Shaping a minibinder against a Nocardioides DUF3515 protein

The starting design was a 64-residue minibinder that laid its second strand alongside a strand of the target, a DUF3515 domain-containing protein from Nocardioides.

Target sequence: MLVAACGGPVEIARPPSRDRAACEALADRLPERLADLDPVPFTPEDADGGAWGDPPITLTCGVGVPRGFGPASSCIAANGVDWFAPDDETQDNDSDITLTTVTLTPRVRLHVPATYRGGTLAAALVDLAGPLTETLTAGTRCL

Starting binder: MIIIIKSIKELDKYLKEGYVLKRIEKDKNGDYYVAFKNKDKKDLEILAKAKPNEEVKKVLKKFR

Backbone model:
């Protein structure tokens, strides 16, 4: 019959070993609620990430350079944090969007379901700026 | 285009109209300053001609 996978546990990748200390510090600072969305459980529990809402916004710490990012890429800035997302996602306010803090080390990825494309997305980026800037190392800003 | 709003939910109408978020900053008074990505030279020219008031000028300098 149909698998309960539509309501199954949220999976978030563990950070690589070199990023674990920073990602643990970030995880300790992440808000209980993000953009007024309640936390939801995820696996593994020690992934140093976050998940909020249904469908969930998910945060993964310690990710690679996103596909399509380059020297001419533009970013969305929220309270001093630069987020890269592919142009086709940023220009389509009805799509899911995947954002990456390309100017922080370690990099953090945020996946945002289409239902939150609006004030909720913007609020989430604002909510995360403090935790990110307080725990992660900033590099050169996006253009 | 730059707007100043008190409630983040006000963004929904702009985004539904096809504006693309470029920058957002929440200040200590709880106001949100929002810039949208301009794809049209005319939009930039309109902003430059508006000669915004003192408060908006300070915000625009932050968005440069």

Binder K22, I24 and K26 made backbone hydrogen bonds to target A77 and N79, while the I24 side chain rested on target A78 and V126. From the binder's first helix, I8 lay against target G119, A122 and A123, and D12 hydrogen-bonded to the target G119 backbone. Every structure and effect described here was computed, not measured. Each round added binder mutations to the baseline, the best design up to that point.

Round 1. Introduced into the baseline, L11H+V20S+I24L+E25Q produced a large predicted loss in binding. No reliable pose emerged. Binder V20 had leaned on target T90, and I24 had sat centrally in the paired strand. Serine offers less nonpolar surface and leucine favors strands less than isoleucine, so either may have contributed.

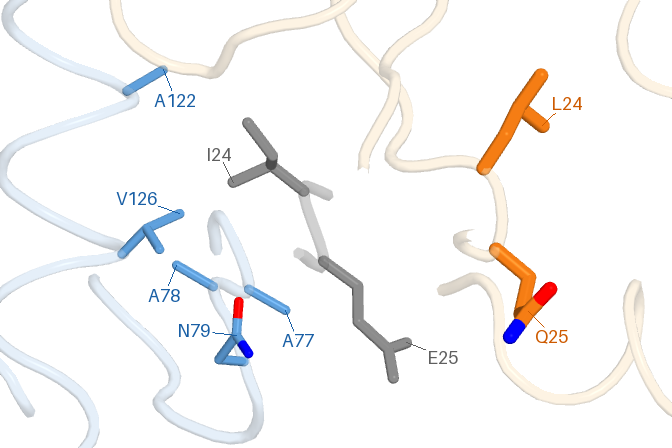
I24L and E25Q, overlaid on the earlier pose near target A77, A78, N79 and V126, with old side chains gray, new ones orange and target residues blue. The close-ups each come from a single predicted structure, whose polar contacts are dashed; the description keeps to bonds found in a majority of the models.

Round 2. What L15K+Y19F+E25D did, basically, was sharply reduce predicted binding. The variant's placement was uncertain. Binder L15 and Y19 had bonded to target N93 through their backbones, which substitution need not disturb, but L15 had also covered target G118, a job perhaps less suited to charged lysine.

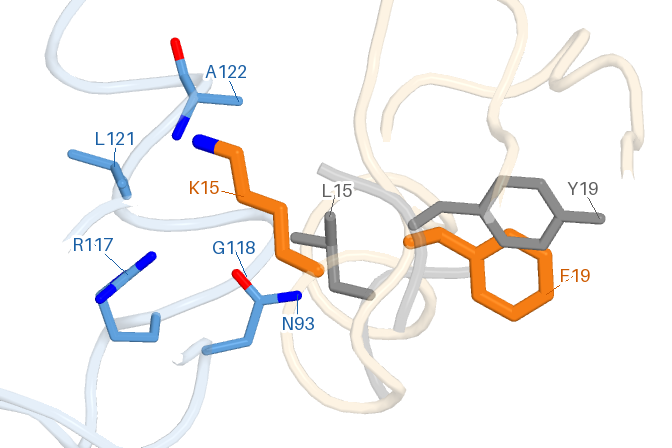
L15K and Y19F, overlaid on the earlier pose near target N93, R117 and G118.

Round 3. The D12Q+G18Y+R23W+I24M variant's affinity was estimated to be far below the baseline's. It had no dependable pose. The mutations replaced binder D12, which had bonded to target G119, and both R23 and I24, which had lain against target A77 and A78 respectively. Bulky tryptophan and flexible methionine may have fitted that strand poorly.

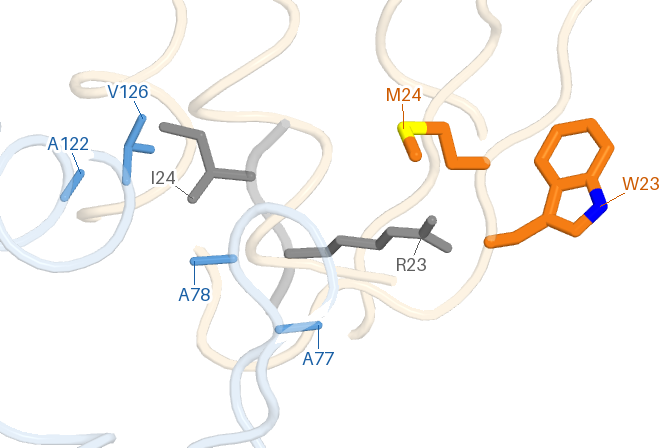
R23W and I24M, overlaid on the earlier pose near target A77, A78 and V126.

Round 4. Introducing V20E+K22F+E25L+P52D greatly decreased predicted affinity. The model could not place the binder with confidence. Binder K22 had donated a hydrogen bond to the target C75 backbone, which a phenylalanine side chain cannot do, and V20E put a charge where valine had met target T90.

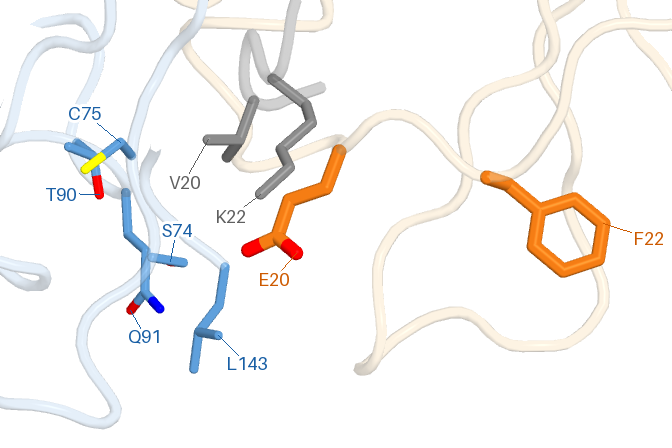
K22F and V20E, overlaid on the earlier pose near target C75, T90 and Q91.

Round 5. Set against the baseline, D12E+L15K+K22R+E25D came out worse in predicted binding. Its pose was unresolved. Three mutations kept their charge but changed reach, including those at binder D12 and K22, which had bonded to target G119 and C75. No single cause could be separated.

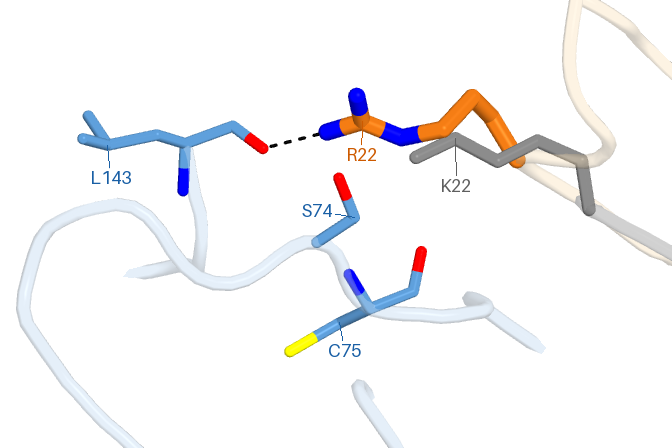
K22R near target S74, C75 and L143.

Round 6. When I4R+V20L+K22R+K61E was introduced, predicted binding improved. Binder R22 kept lysine's bonds to target C75 and A77 and added one to the backbone of target L143, plausibly because arginine's broad head can donate in several directions. Binder L20 rested on target Q91, whereas valine had met T90. Binder positions 4 and 61 made no lasting contact before or after. K22R had also appeared in round 5, so it was no guarantee of a gain. All four mutations entered the baseline.

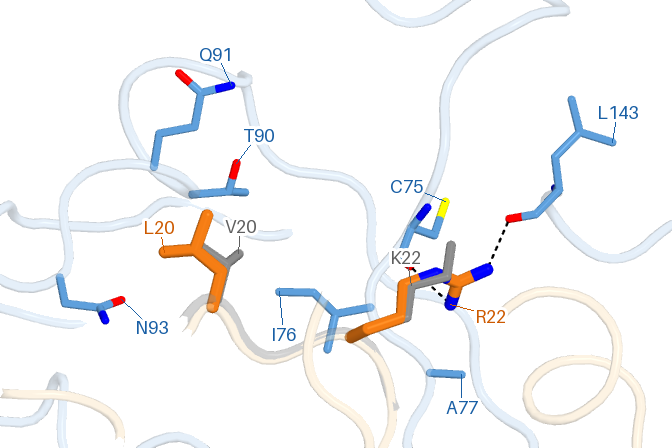
K22R and V20L near target C75, A77, T90, Q91 and L143.

Round 7. Added to this baseline, D12E+A48I+K58E produced a predicted loss in binding. Binder E12, longer than aspartate, did not keep the bond to target G119, and positions 48 and 58 stayed off the interface. The binder shifted: I24 reached target A122, but I8 left target G119, A122 and A123. Losing the first helix's hold probably outweighed the new contact.

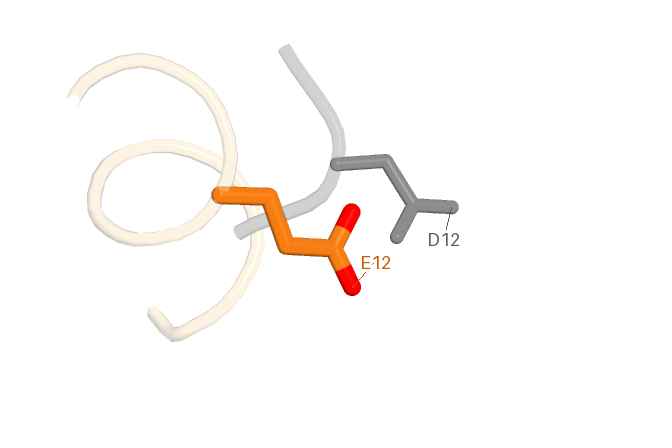
D12E, with the old binder overlaid on the new pose and no target residue near enough to draw.

Round 8. In essence, I8T+E25D+K26R cut predicted binding steeply. No trustworthy pose was found. Threonine is smaller and more polar than binder I8, which had covered target G119, A122 and A123, and arginine may not have reproduced the fit of binder K26 against target V126.

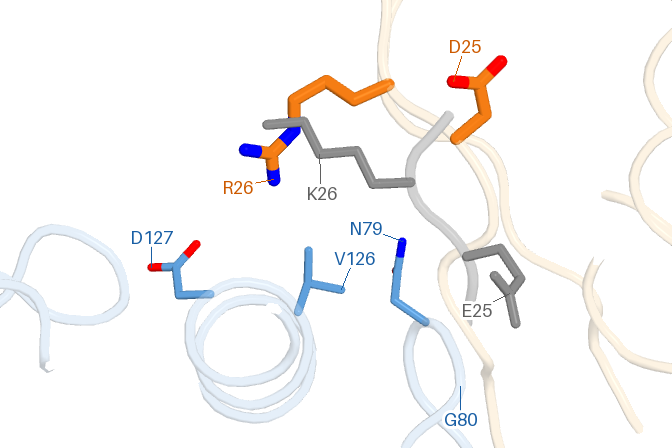
K26R and E25D, overlaid on the earlier pose near target N79, G80 and V126.

Round 9. The Y19S+L21F+I24L variant's affinity was estimated to be much lower than the baseline's. Binder S19 lost the backbone bond to target N93, and L20 moved from target Q91 to I76 and T90. Yet binder L24 kept isoleucine's contacts, and F21 added target L125 to I76 and A122. The contacts hardly explained so large a drop.

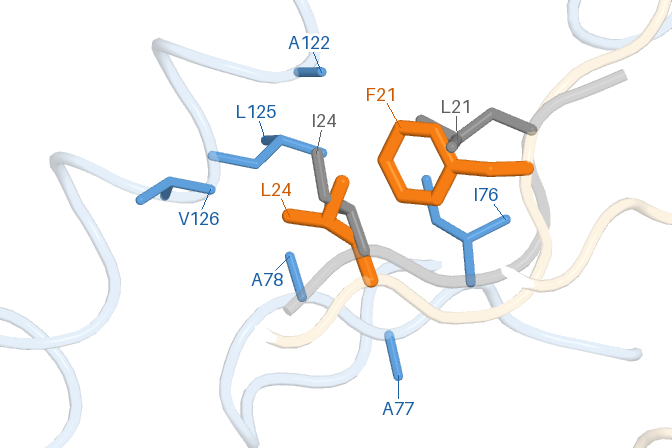
I24L and L21F near target I76, A78, A122, L125 and V126.

Round 10. Introducing R22E+R23M+I24Y strongly decreased predicted affinity. The complex was left without a convincing pose. R23M removed a positive charge near target R141, but glutamate could not donate binder R22's bonds to target C75 and L143, and tyrosine may have crowded the space beside target A78 and V126.

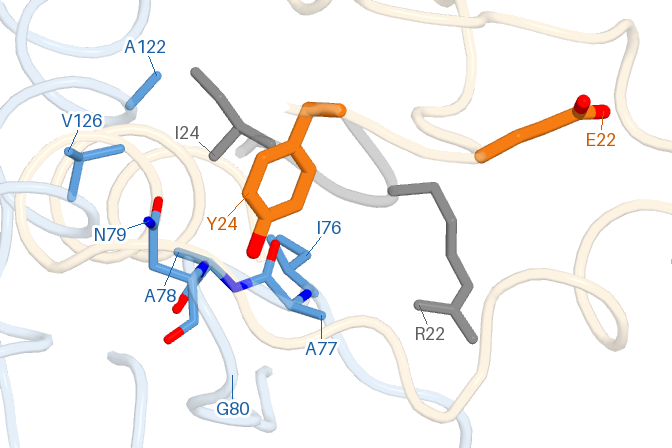
I24Y and R22E, overlaid on the earlier pose near target A77, A78 and V126.

Round 11. Compared with the baseline, L20I+R23E+I24Y+K26R was predicted to bind far worse. Its docking was uncertain. Binder E23 might have complemented target R141, but any benefit was hidden. I24Y and K26R, both at positions that had touched target V126, had each appeared in an earlier large loss.

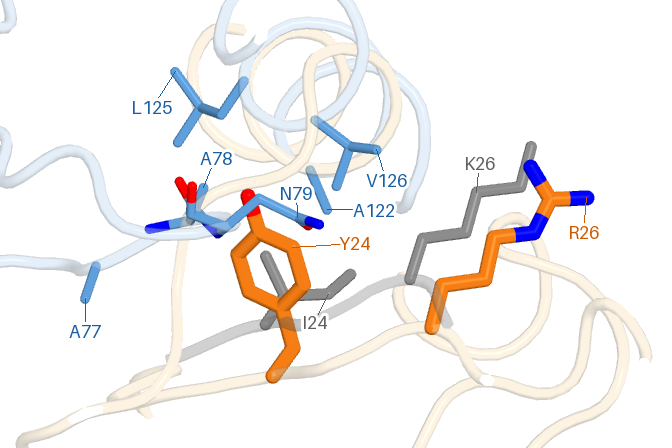
I24Y and K26R, overlaid on the earlier pose near target A78, N79 and V126.

Round 12. When L15D+L20V+R22F was introduced, predicted binding weakened. Binder F22 kept the backbone pairing with target A77 but lost the bonds to target C75 and L143, showing which contacts needed the side chain. Binder D15 no longer met target N93 or G118, and the shorter V20 missed target Q91. As the pose shifted, binder I24 gained target A122 and I8 lost target G119.

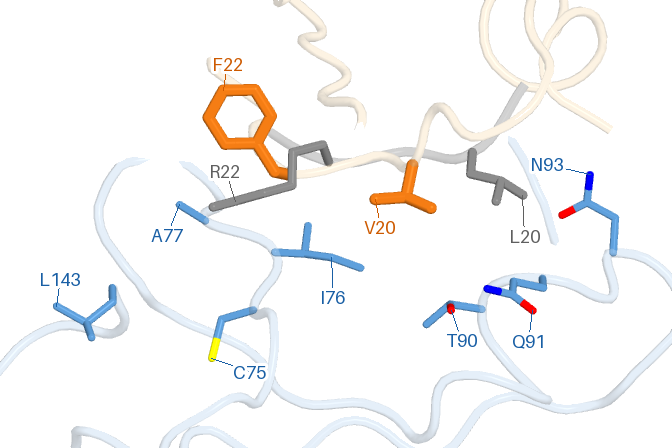
R22F and L20V near target C75, A77, Q91 and L143.

Round 13. Introduced into the baseline, D12Q+G18N+R22A produced a large predicted loss in binding. No pose was credible. Alanine could not replace binder R22's bonds to target C75 and L143, while glutamine removed the charge with which binder D12 had met target G119.

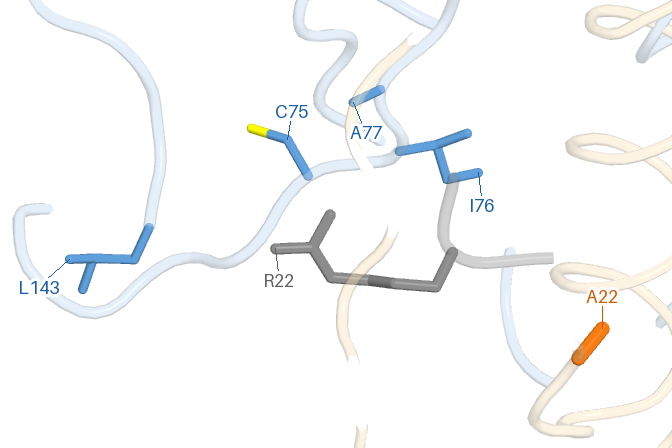
R22A, overlaid on the earlier pose near target C75, A77 and L143.

Round 14. What I8L+R22K+K26D did was greatly reduce predicted binding. The pose was again uncertain. Lysine at binder position 22 had docked in the starting design, so suspicion fell more on reshaping I8 against the target helix, or on putting a short acid where K26 had lain along target V126.

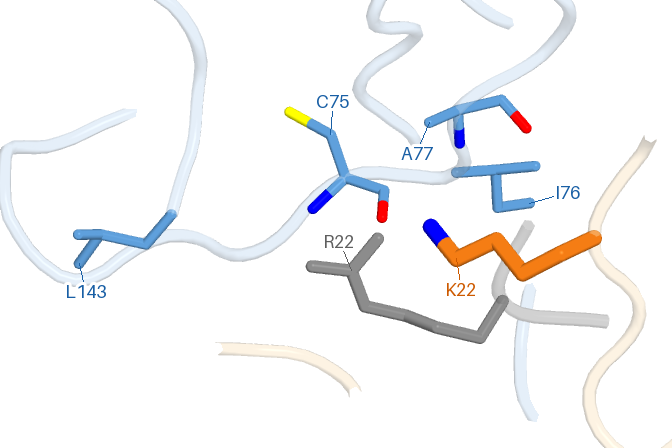
R22K, overlaid on the earlier pose near target C75, A77 and L143.

Round 15. The L15K+E25D+K37V+K57M variant's affinity was estimated to be far lower than the baseline's. Binder K15 lost leucine's backbone bond to target N93 but lay against target N93, R117 and G118. Binder D25 bonded to the target N79 backbone and Y32 reached target V126, while V37 and M57 made no steady contact. These changes did not account for the large drop.

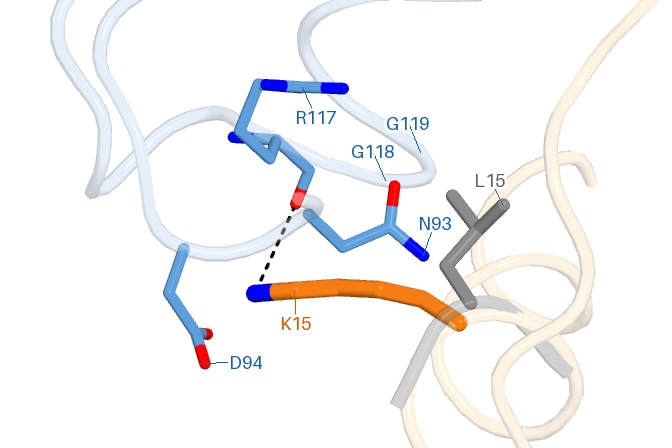
L15K near target N93, R117 and G118.

Round 16. Introducing L20F+R23D+I24A+K26H decreased predicted affinity by a wide margin. Binder A24 kept its backbone bonds but no longer reached target A78 and V126, suggesting that pairing alone was insufficient. Binder D23 only grazed target A77, F20 spanned target Q91 and N93, and H26 kept lysine's contacts. The binder shifted, with Y33 meeting target A122 as I8 left target A122 and A123.

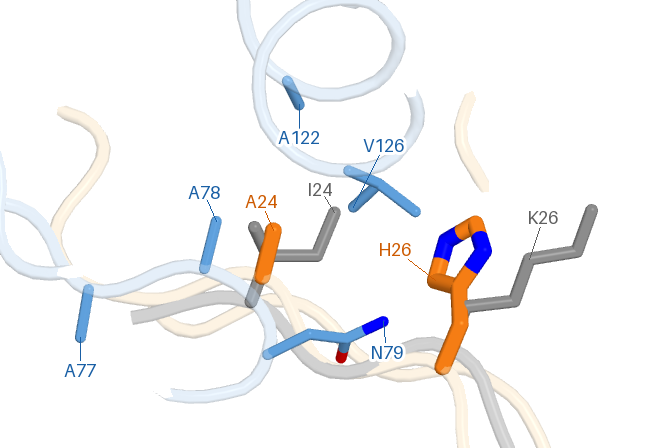
I24A and K26H near target A77, A78, N79 and V126.

Round 17. Against the baseline, A48I+N53R+L60A came out far better in predicted binding. None of these positions had held steady contact before. Now binder R53, long and positive, formed salt bridges with target D36 and D127. Binder A60 brushed target G118, G119 and A122, while I48 stayed off the interface. The pose shifted: binder I8 left the target helix, and I24, Y32 and K39 gained target A122, V126 and Q91 respectively. The salt bridges were a likely source of the gain, and the smaller alanine may have let the second helix approach, but neither mutation was tested alone. All three were kept.

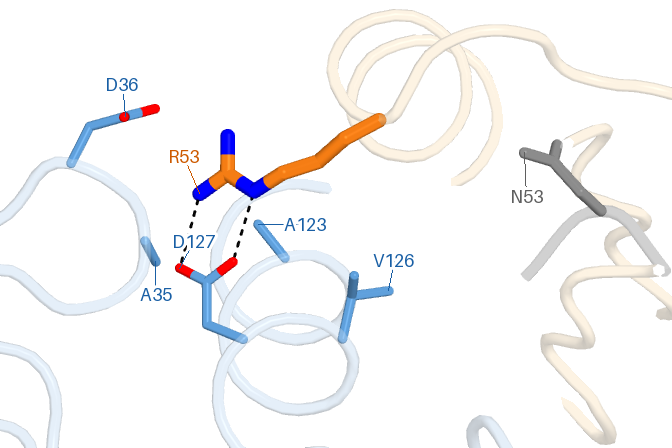
N53R, with the old binder overlaid on the new pose, near target D36, V126 and D127.

The best design overall combined the mutations of rounds 6 and 17, I4R+V20L+K22R+A48I+N53R+L60A+K61E. Its interface was modelled with confidence, and it was predicted to bind far better than the start.

Final binder: MIIRIKSIKELDKYLKEGYLLRRIEKDKNGDYYVAFKNKDKKDLEILIKAKPREEVKKVAEKFR

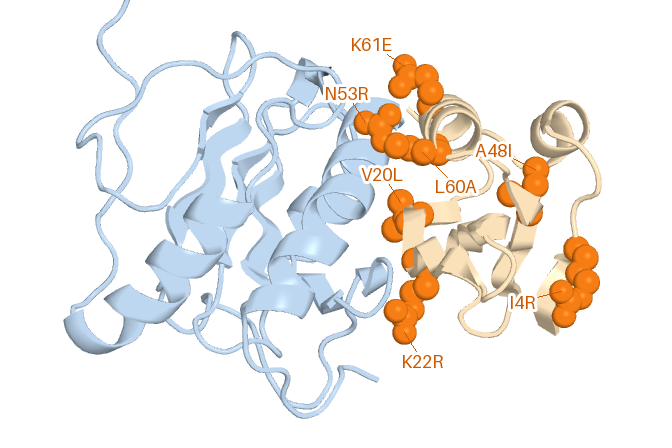
The final complex, with the target pale blue, the binder pale orange and side chains that differ from the start as orange spheres.

In this complex the binder's second helix occupied the target patch once held by its first. Binder K57 lay on target G119 and A123 and formed a salt bridge with target D36, while E61 bonded to the target G119 backbone. At the binder's tail, F63 bonded to target N93, and R64 to target N93, A114 and R117.

For this target, the predictions favored a binder strand paired with target A77 and N79 through positions 22, 24 and 26. They favored arginine at binder 22 to donate bonds to target C75 and L143, isoleucine at 24 against target A78, A122 and V126, and leucines at 20 and 21 against target Q91 and I76. On the second helix they favored long positive side chains at 53 and 57 facing the target's acidic D36, with 53 also reaching D127, and perhaps a small residue at 60. They weighed against side chains at 22 that cannot donate hydrogen bonds, and against the replacements tried for binder D12, L15, I24, E25 and K26. Since mutations always came in groups, these preferences remained inferences.